# Fitting a nanobody to the loops of an acylphosphatase

How does a binder grip a surface where glycines offer no side chain, and hydrophobic groups sit among charged ones? Every polar atom it covers must give up water, and needs something in return. That is the problem at this site on an acylphosphatase from Bacteroidota.

Target sequence: MPTIHLLIKGIVQGVYYRASAKEQADRLHLTGWVRNTPEGYVEITATGEAAALDKFIAWCRQGPSRAIVSEVESRPLPETRFEDFAIRRG

Starting nanobody: ELQLVESGGGLVQAGGSLTVSCAASGFTFSDYVMHWSRQAPGKERELVATIGYGGTTSYADTVKGRFTISRDNAKNTLYLQMNSLKPEDTAMYYCARFDDDDEDNLYWGQGTQVTVSG

Here is the predicted structure of the unmutated complex.
């Protein structure tokens, strides 16, 4: 199953973005992780079916209602297995 | 122990400028992403600007090009320079630090009132 990296730019910390991303990823049966970055962005690694990843990216461009998403950068990664989708700190 | 104290608010005419500041203490200021938020009467609090500890900035569309967030890590101080002010910018302005351990909770100051007449 493919693995992708996402960098979510904008005003995306302190708007429930990480918890909302986990809810979406769990619903789509994705595994991986989400974290806040020092720049004030959100960074995601996600593994799952290509169609589910496409839906997830589409959601990431909107985010939760209080988020202001200005850009989502996506790139492929070598396939990596995860047991769940986790919120990381640091 | 953690304190965020905003100051510099006041009454300003539409089209004017104002800088608000936030003095931070009780934590290592230079290690944190910092935000400015505002809350107008009867509205929800909204984030308007963010600055990373490396200096990367992001803005809400409603203030982009008019507001500038900055920080002075040596003075533990966060700034918001507001230009071309509009009556819609009238709000209580809050300095905020997000705790990476608890994404729903923000550490807020008590706020400084900015009132734009005209």

All structures and outcomes here are predictions from a modelled, scored interface, not measurements. Numbering runs sequentially along each chain rather than following an antibody scheme. Each variant is made from, and compared with, the working design, meaning the best so far.

## CDR2 and the target's Pro38

The first variant changes tyrosine 53 to tryptophan in the binder's second recognition loop, CDR2. Tyr53 rests against target Pro38, and their backbones share a hydrogen bond. Predicted affinity is essentially unchanged, so tyrosine stays. Tryptophan keeps both contacts, and binder Asp100 gains a hydrogen bond to the backbone of target Gly90. The larger ring apparently adds little.

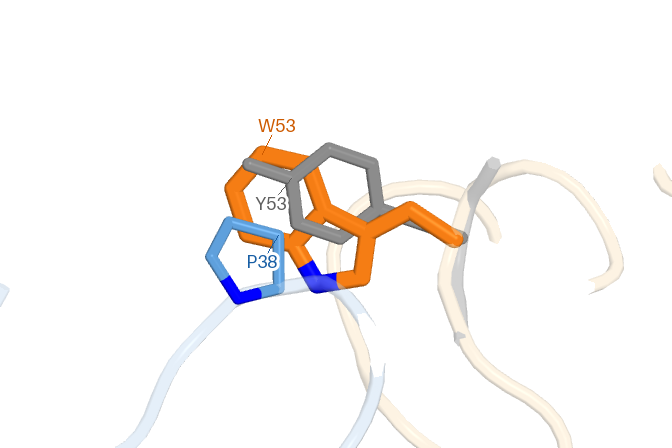
Tyrosine 53 to tryptophan beside Pro38, with the old side chain gray, the new one orange and target residues blue. In every panel, a dashed line is a polar contact in that particular model; the text counts only contacts that most of the models share.

Next, tyrosine 53 to isoleucine comes with tyrosine 59 to isoleucine, at a CDR2 position that grazes target Ile11. The pair ranks better and becomes the working design. Both isoleucines keep their predecessors' contacts, while binder Asp104 eases away from target Tyr16. These contacts do not explain the gain.

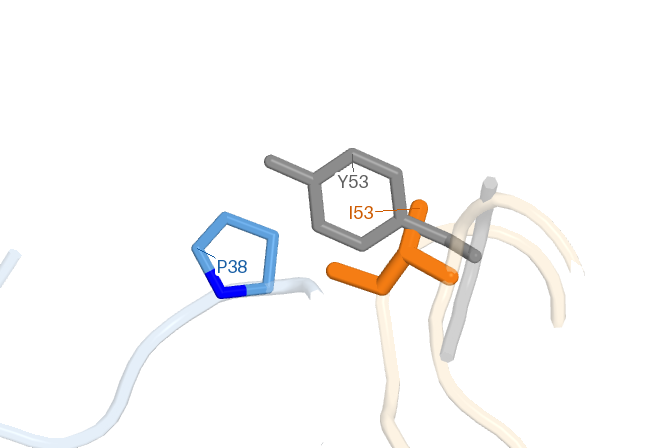
Tyrosine 53 to isoleucine beside target Pro38.

## Around the target's Gly14 and Tyr41

In CDR3, leucine 106 to arginine replaces a residue in light contact with target Gly14. The modelled interaction gets much weaker, and no reliable binding pose emerges. A charge may be hard to accommodate here, particularly with target Arg66 nearby.

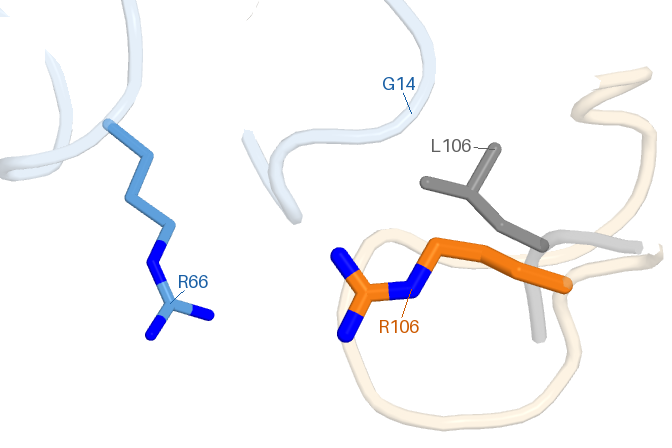
Leucine 106 to arginine, overlaid on the earlier pose, with target Gly14 and Arg66.

Valine 33 to serine in CDR1 is paired with threonine 56 to arginine in CDR2. The original residues lie against target Gly40 and Tyr41, respectively. This variant ranks far worse. The binder shifts: Ser33 has no stable partner, Arg56 meets target Pro38, Ile53 loses its hold on that proline, and binder His35 leaves target Gln13. Either mutation could be responsible.

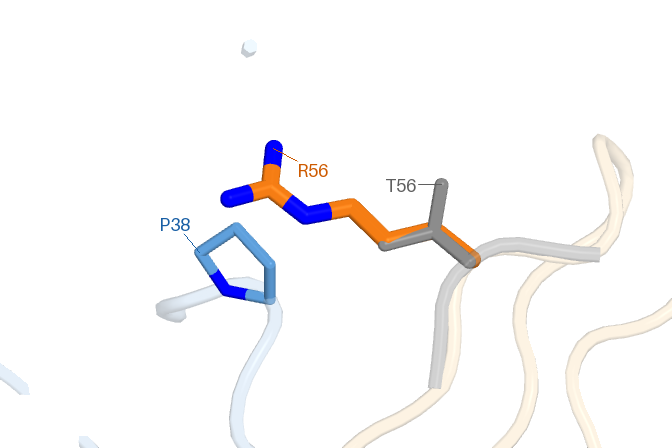
Threonine 56 to arginine near target Pro38, with the old binder overlaid on the new pose.

Back in CDR3, phenylalanine 98 to tryptophan accompanies asparagine 105 to leucine. Phe98 touches target Gly14, while Asn105 has no consistent contact. Predicted affinity decreases sharply, and the binder cannot be placed with confidence. Crowding by tryptophan is plausible, but its effect is not isolated.

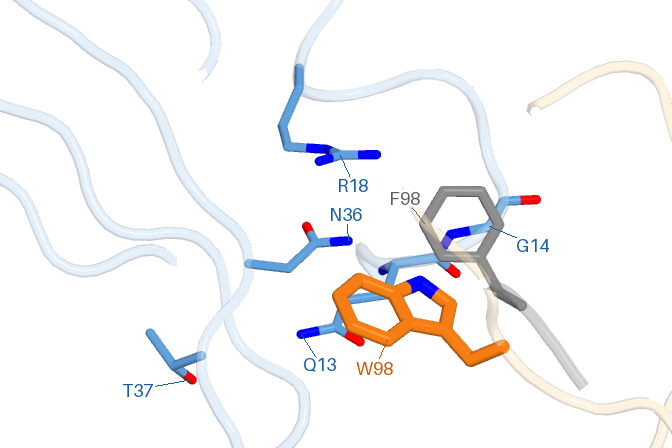
Phenylalanine 98 to tryptophan, overlaid on the earlier pose, with target Gln13, Gly14, Arg18, Asn36 and Thr37.

Aspartate 104 to asparagine removes the charge from a CDR3 residue that only brushes target Tyr16. It ranks about the same and is not kept. Asn104 packs against Tyr16 and hydrogen bonds to it, and binder Val33 reaches target Pro38, but binder Asp101 loses its salt bridge to target Arg89. Gains and losses may cancel.

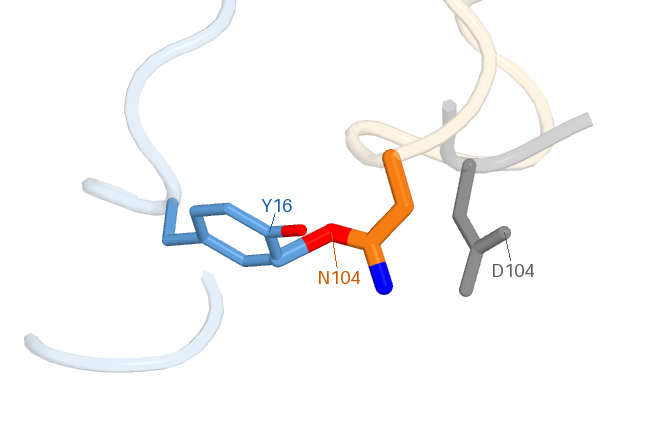
Aspartate 104 to asparagine beside target Tyr16.

Threonine 56 to phenylalanine puts a ring where the binder meets target Tyr41. The result is far inferior by the score, with no dependable pose. A bulky, rigid side chain may not fit there.

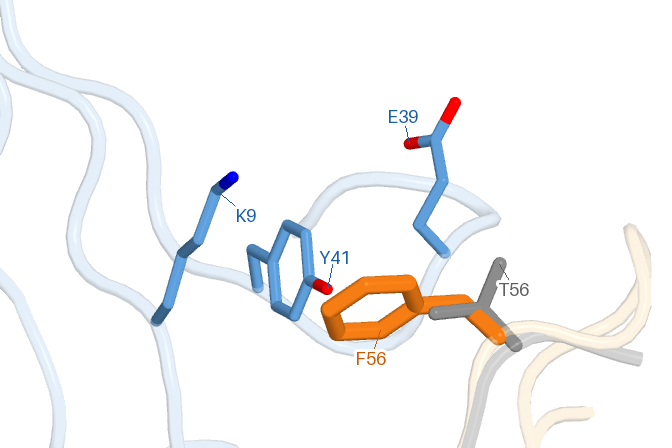
Threonine 56 to phenylalanine, overlaid on the earlier pose, with target Lys9, Glu39 and Tyr41.

Threonine 56 to isoleucine and leucine 106 to lysine together alter the contacts with target Tyr41 and Gly14. The modelled interaction weakens greatly, leaving the pose uncertain. As with arginine, positive charge at 106 may be unwelcome, though Ile56 could also contribute.

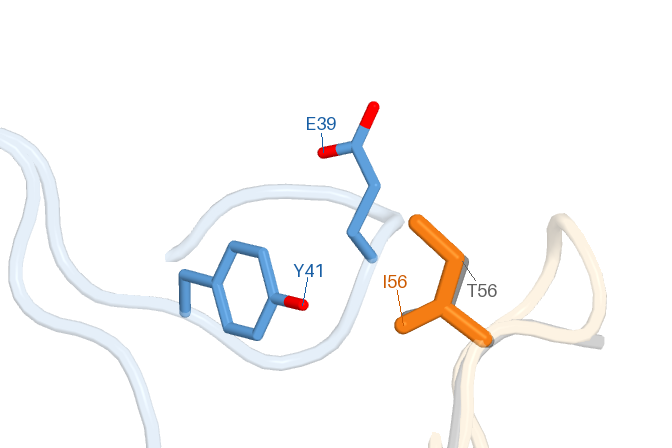
Threonine 56 to isoleucine, overlaid on the earlier pose, with target Glu39 and Tyr41.

Phenylalanine 98 to proline and leucine 106 to phenylalanine both change neighbours of target Gly14, which Phe98 presses against and Leu106 skims. Predicted affinity increases, and both mutations are carried forward. Phe106 now covers Gly14, while Pro98 makes no lasting contact. Binder Glu103 gains a hydrogen bond to target Asn36, Asp104 gains one to the Gly14 backbone, and Val33 meets target Pro38. Binder Asp100 and Asp101 lose their salt bridges to target Arg18 and Arg89, and His35 leaves target Gln13.

A flat ring can lie close to glycine's exposed backbone, and proline may favor a different CDR3 shape. Neither mutation can be credited alone.

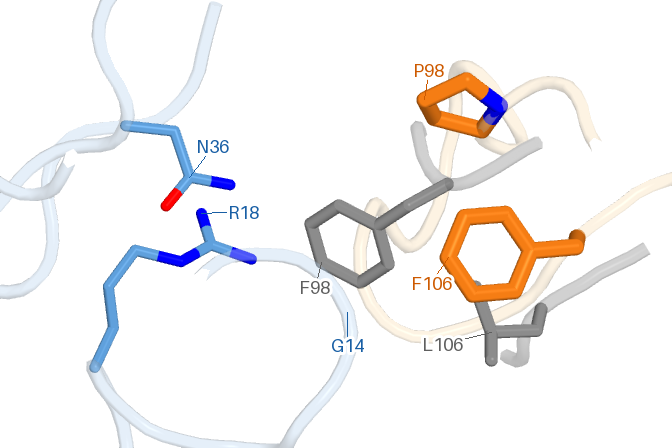
Phenylalanine 98 to proline and leucine 106 to phenylalanine, with target Gly14, Arg18 and Asn36.

Threonine 56 to lysine changes a residue that now touches both target Glu39 and Tyr41. The variant is superior by the score and becomes the working design. Lys56 packs against Glu39 alone. Its flexible, positive side chain probably suits that acidic neighbour, although no salt bridge appears. Charge may not be the whole story: arginine fared badly here, albeit alongside another mutation and in an earlier design.

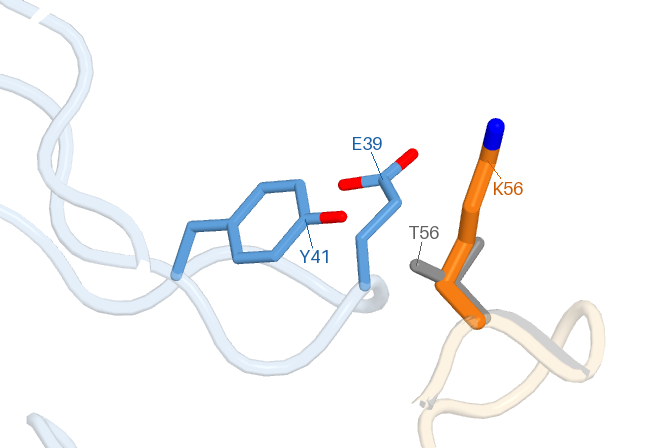
Threonine 56 to lysine beside target Glu39 and Tyr41.

## CDR3 and the target's Gly14 to Arg18 segment

Aspartate 100 to glutamate is combined with aspartate 104 to phenylalanine. Binder Asp100 hydrogen bonds through its backbone to target Arg89. Asp104 by now hydrogen bonds to the backbone of target Gly14, Val15 and Tyr16, nestles against Gly14 and Tyr16, and forms a salt bridge with Arg18. The variant ranks far worse and yields no trustworthy pose. Phenylalanine cannot replace those polar bonds, a likely cause, though Glu100 may share the blame.

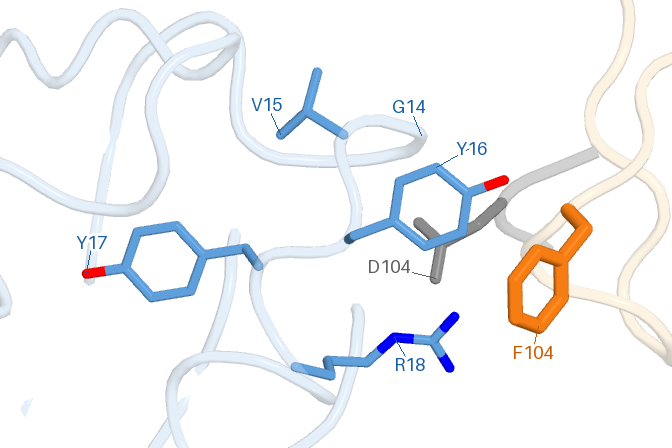
Aspartate 104 to phenylalanine, overlaid on the earlier pose, with target Gly14 through Arg18.

Aspartate 104 to serine alone changes the partner of that same backbone stretch and Arg18. Predicted affinity decreases steeply, and the binder's placement is unresolved. Serine is polar, but probably too short to span the site, and it lacks the charge that suits backbone NH groups and arginine.

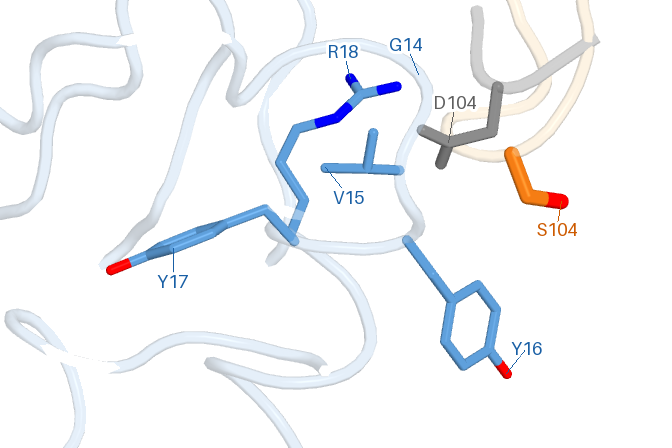
Aspartate 104 to serine, with target Gly14 through Arg18.

Aspartate 104 to asparagine returns, now with phenylalanine 106 to leucine, altering both the polar network and the ring on target Gly14. The modelled interaction gets far weaker. Leu106 still touches Gly14, but Asn104 retains only packing against Tyr16. Binder Val33, Glu44 and Glu103 lose contacts with target Pro38, Arg66 and Asn36, respectively, while binder His35, Thr50 and Glu103 gain others with target Gln13, Ile11 and Arg18. Asparagine was tolerated before Asp104 had its network, so there may now be more to lose. Removing the ring could also matter.

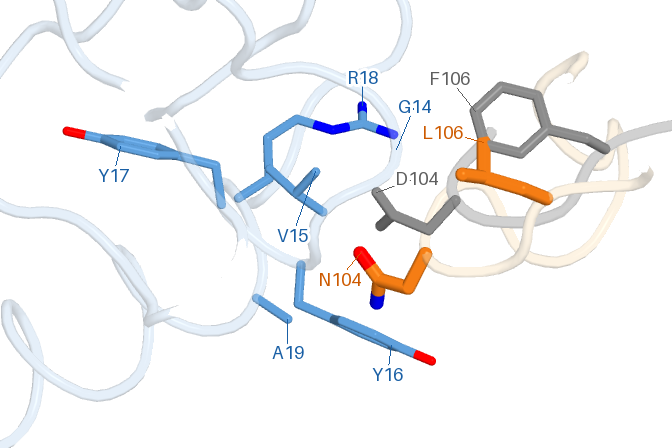
Aspartate 104 to asparagine and phenylalanine 106 to leucine, with target Gly14 through Ala19.

Isoleucine 53 to arginine comes with glutamate 103 to aspartate. Ile53 holds target Pro38, while Glu103 forms a salt bridge with target Arg18 and a hydrogen bond with Asn36. By the score, this pair is markedly inferior. Arg53 preserves the Pro38 contacts. Asp103 keeps the salt bridge, packs against Arg18 and bonds to its backbone, but leaves Asn36. Meanwhile, binder Asp104 loses its hold on target Gly14 and Val15. The shorter acid may pull CDR3 out of position, though an effect of Arg53 cannot be excluded.

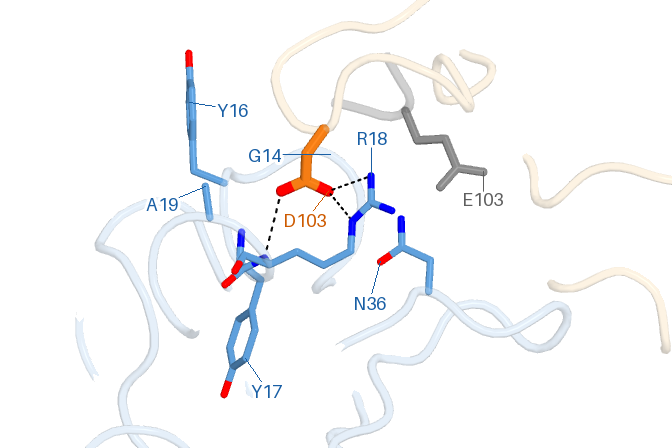
Glutamate 103 to aspartate, with target residues including Gly14, Arg18 and Asn36.

Glycine 52 to serine adds a side chain where CDR2 skims target Pro38, Glu39 and Gly40, while aspartate 104 to tyrosine replaces the acid bound to the target backbone and Arg18. The combination ranks much worse, without a convincing pose. Losing the acid fits the Ser104 result, and crowding at 52 may add to the cost.

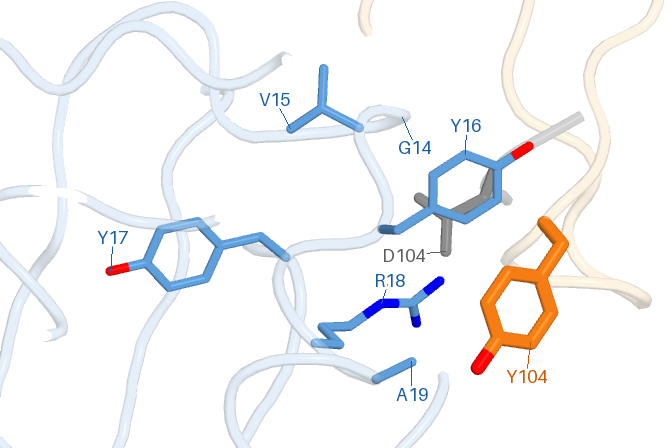
Aspartate 104 to tyrosine, overlaid on the earlier pose, with target Gly14 through Ala19.

## The edge near the target's Ile11

Isoleucine 59 to tyrosine restores the starting residue at a position in slight contact with target Ile11. Predicted affinity holds about level, so Ile59 stays. Tyr59 only grazes target Ile11 and Ser70, suggesting that this position contributes little.

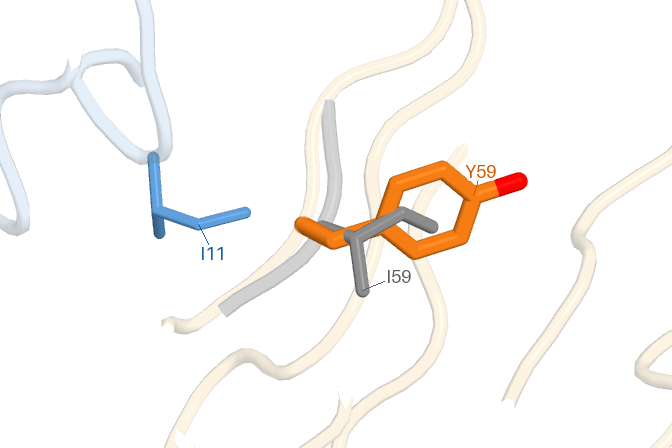
Isoleucine 59 to tyrosine beside target Ile11.

## The whole interface

The best design carries Ile53, Lys56, Ile59, Pro98 and Phe106. It ranks far better than the start, and its interface is predicted with confidence.

Final nanobody: ELQLVESGGGLVQAGGSLTVSCAASGFTFSDYVMHWSRQAPGKERELVATIGIGGKTSIADTVKGRFTISRDNAKNTLYLQMNSLKPEDTAMYYCARPDDDDEDNFYWGQGTQVTVSG

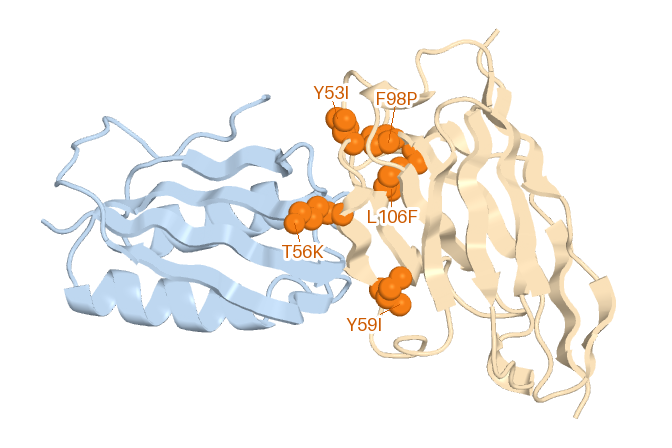
The final complex, with the target pale blue, the binder pale orange and side chains that differ from the start as orange spheres.

The predictions favor an aspartate at binder position 104, engaging the target's Gly14 to Tyr16 backbone and Arg18. Beside it, they favor Glu103 reaching target Arg18 and Asn36, and Pro98 combined with an aromatic Phe106 over target Gly14. In CDR2, lysine suits position 56 beside target Glu39, while position 53 holds target Pro38 through packing and a backbone bond that several side chains allow. Binder Val33, Ser58, the backbones of Asp100 and Asp101, and framework residues Glu44, Leu47 and Asp61 complete the modelled interface.

Single mutations argue against phenylalanine at 56, arginine at 106 and serine at 104. Paired mutations suggest, less firmly, avoiding smaller residues at 33 and 103, extra bulk at 52 and 98, and other replacements for Asp104 once its hydrogen bonds are in place.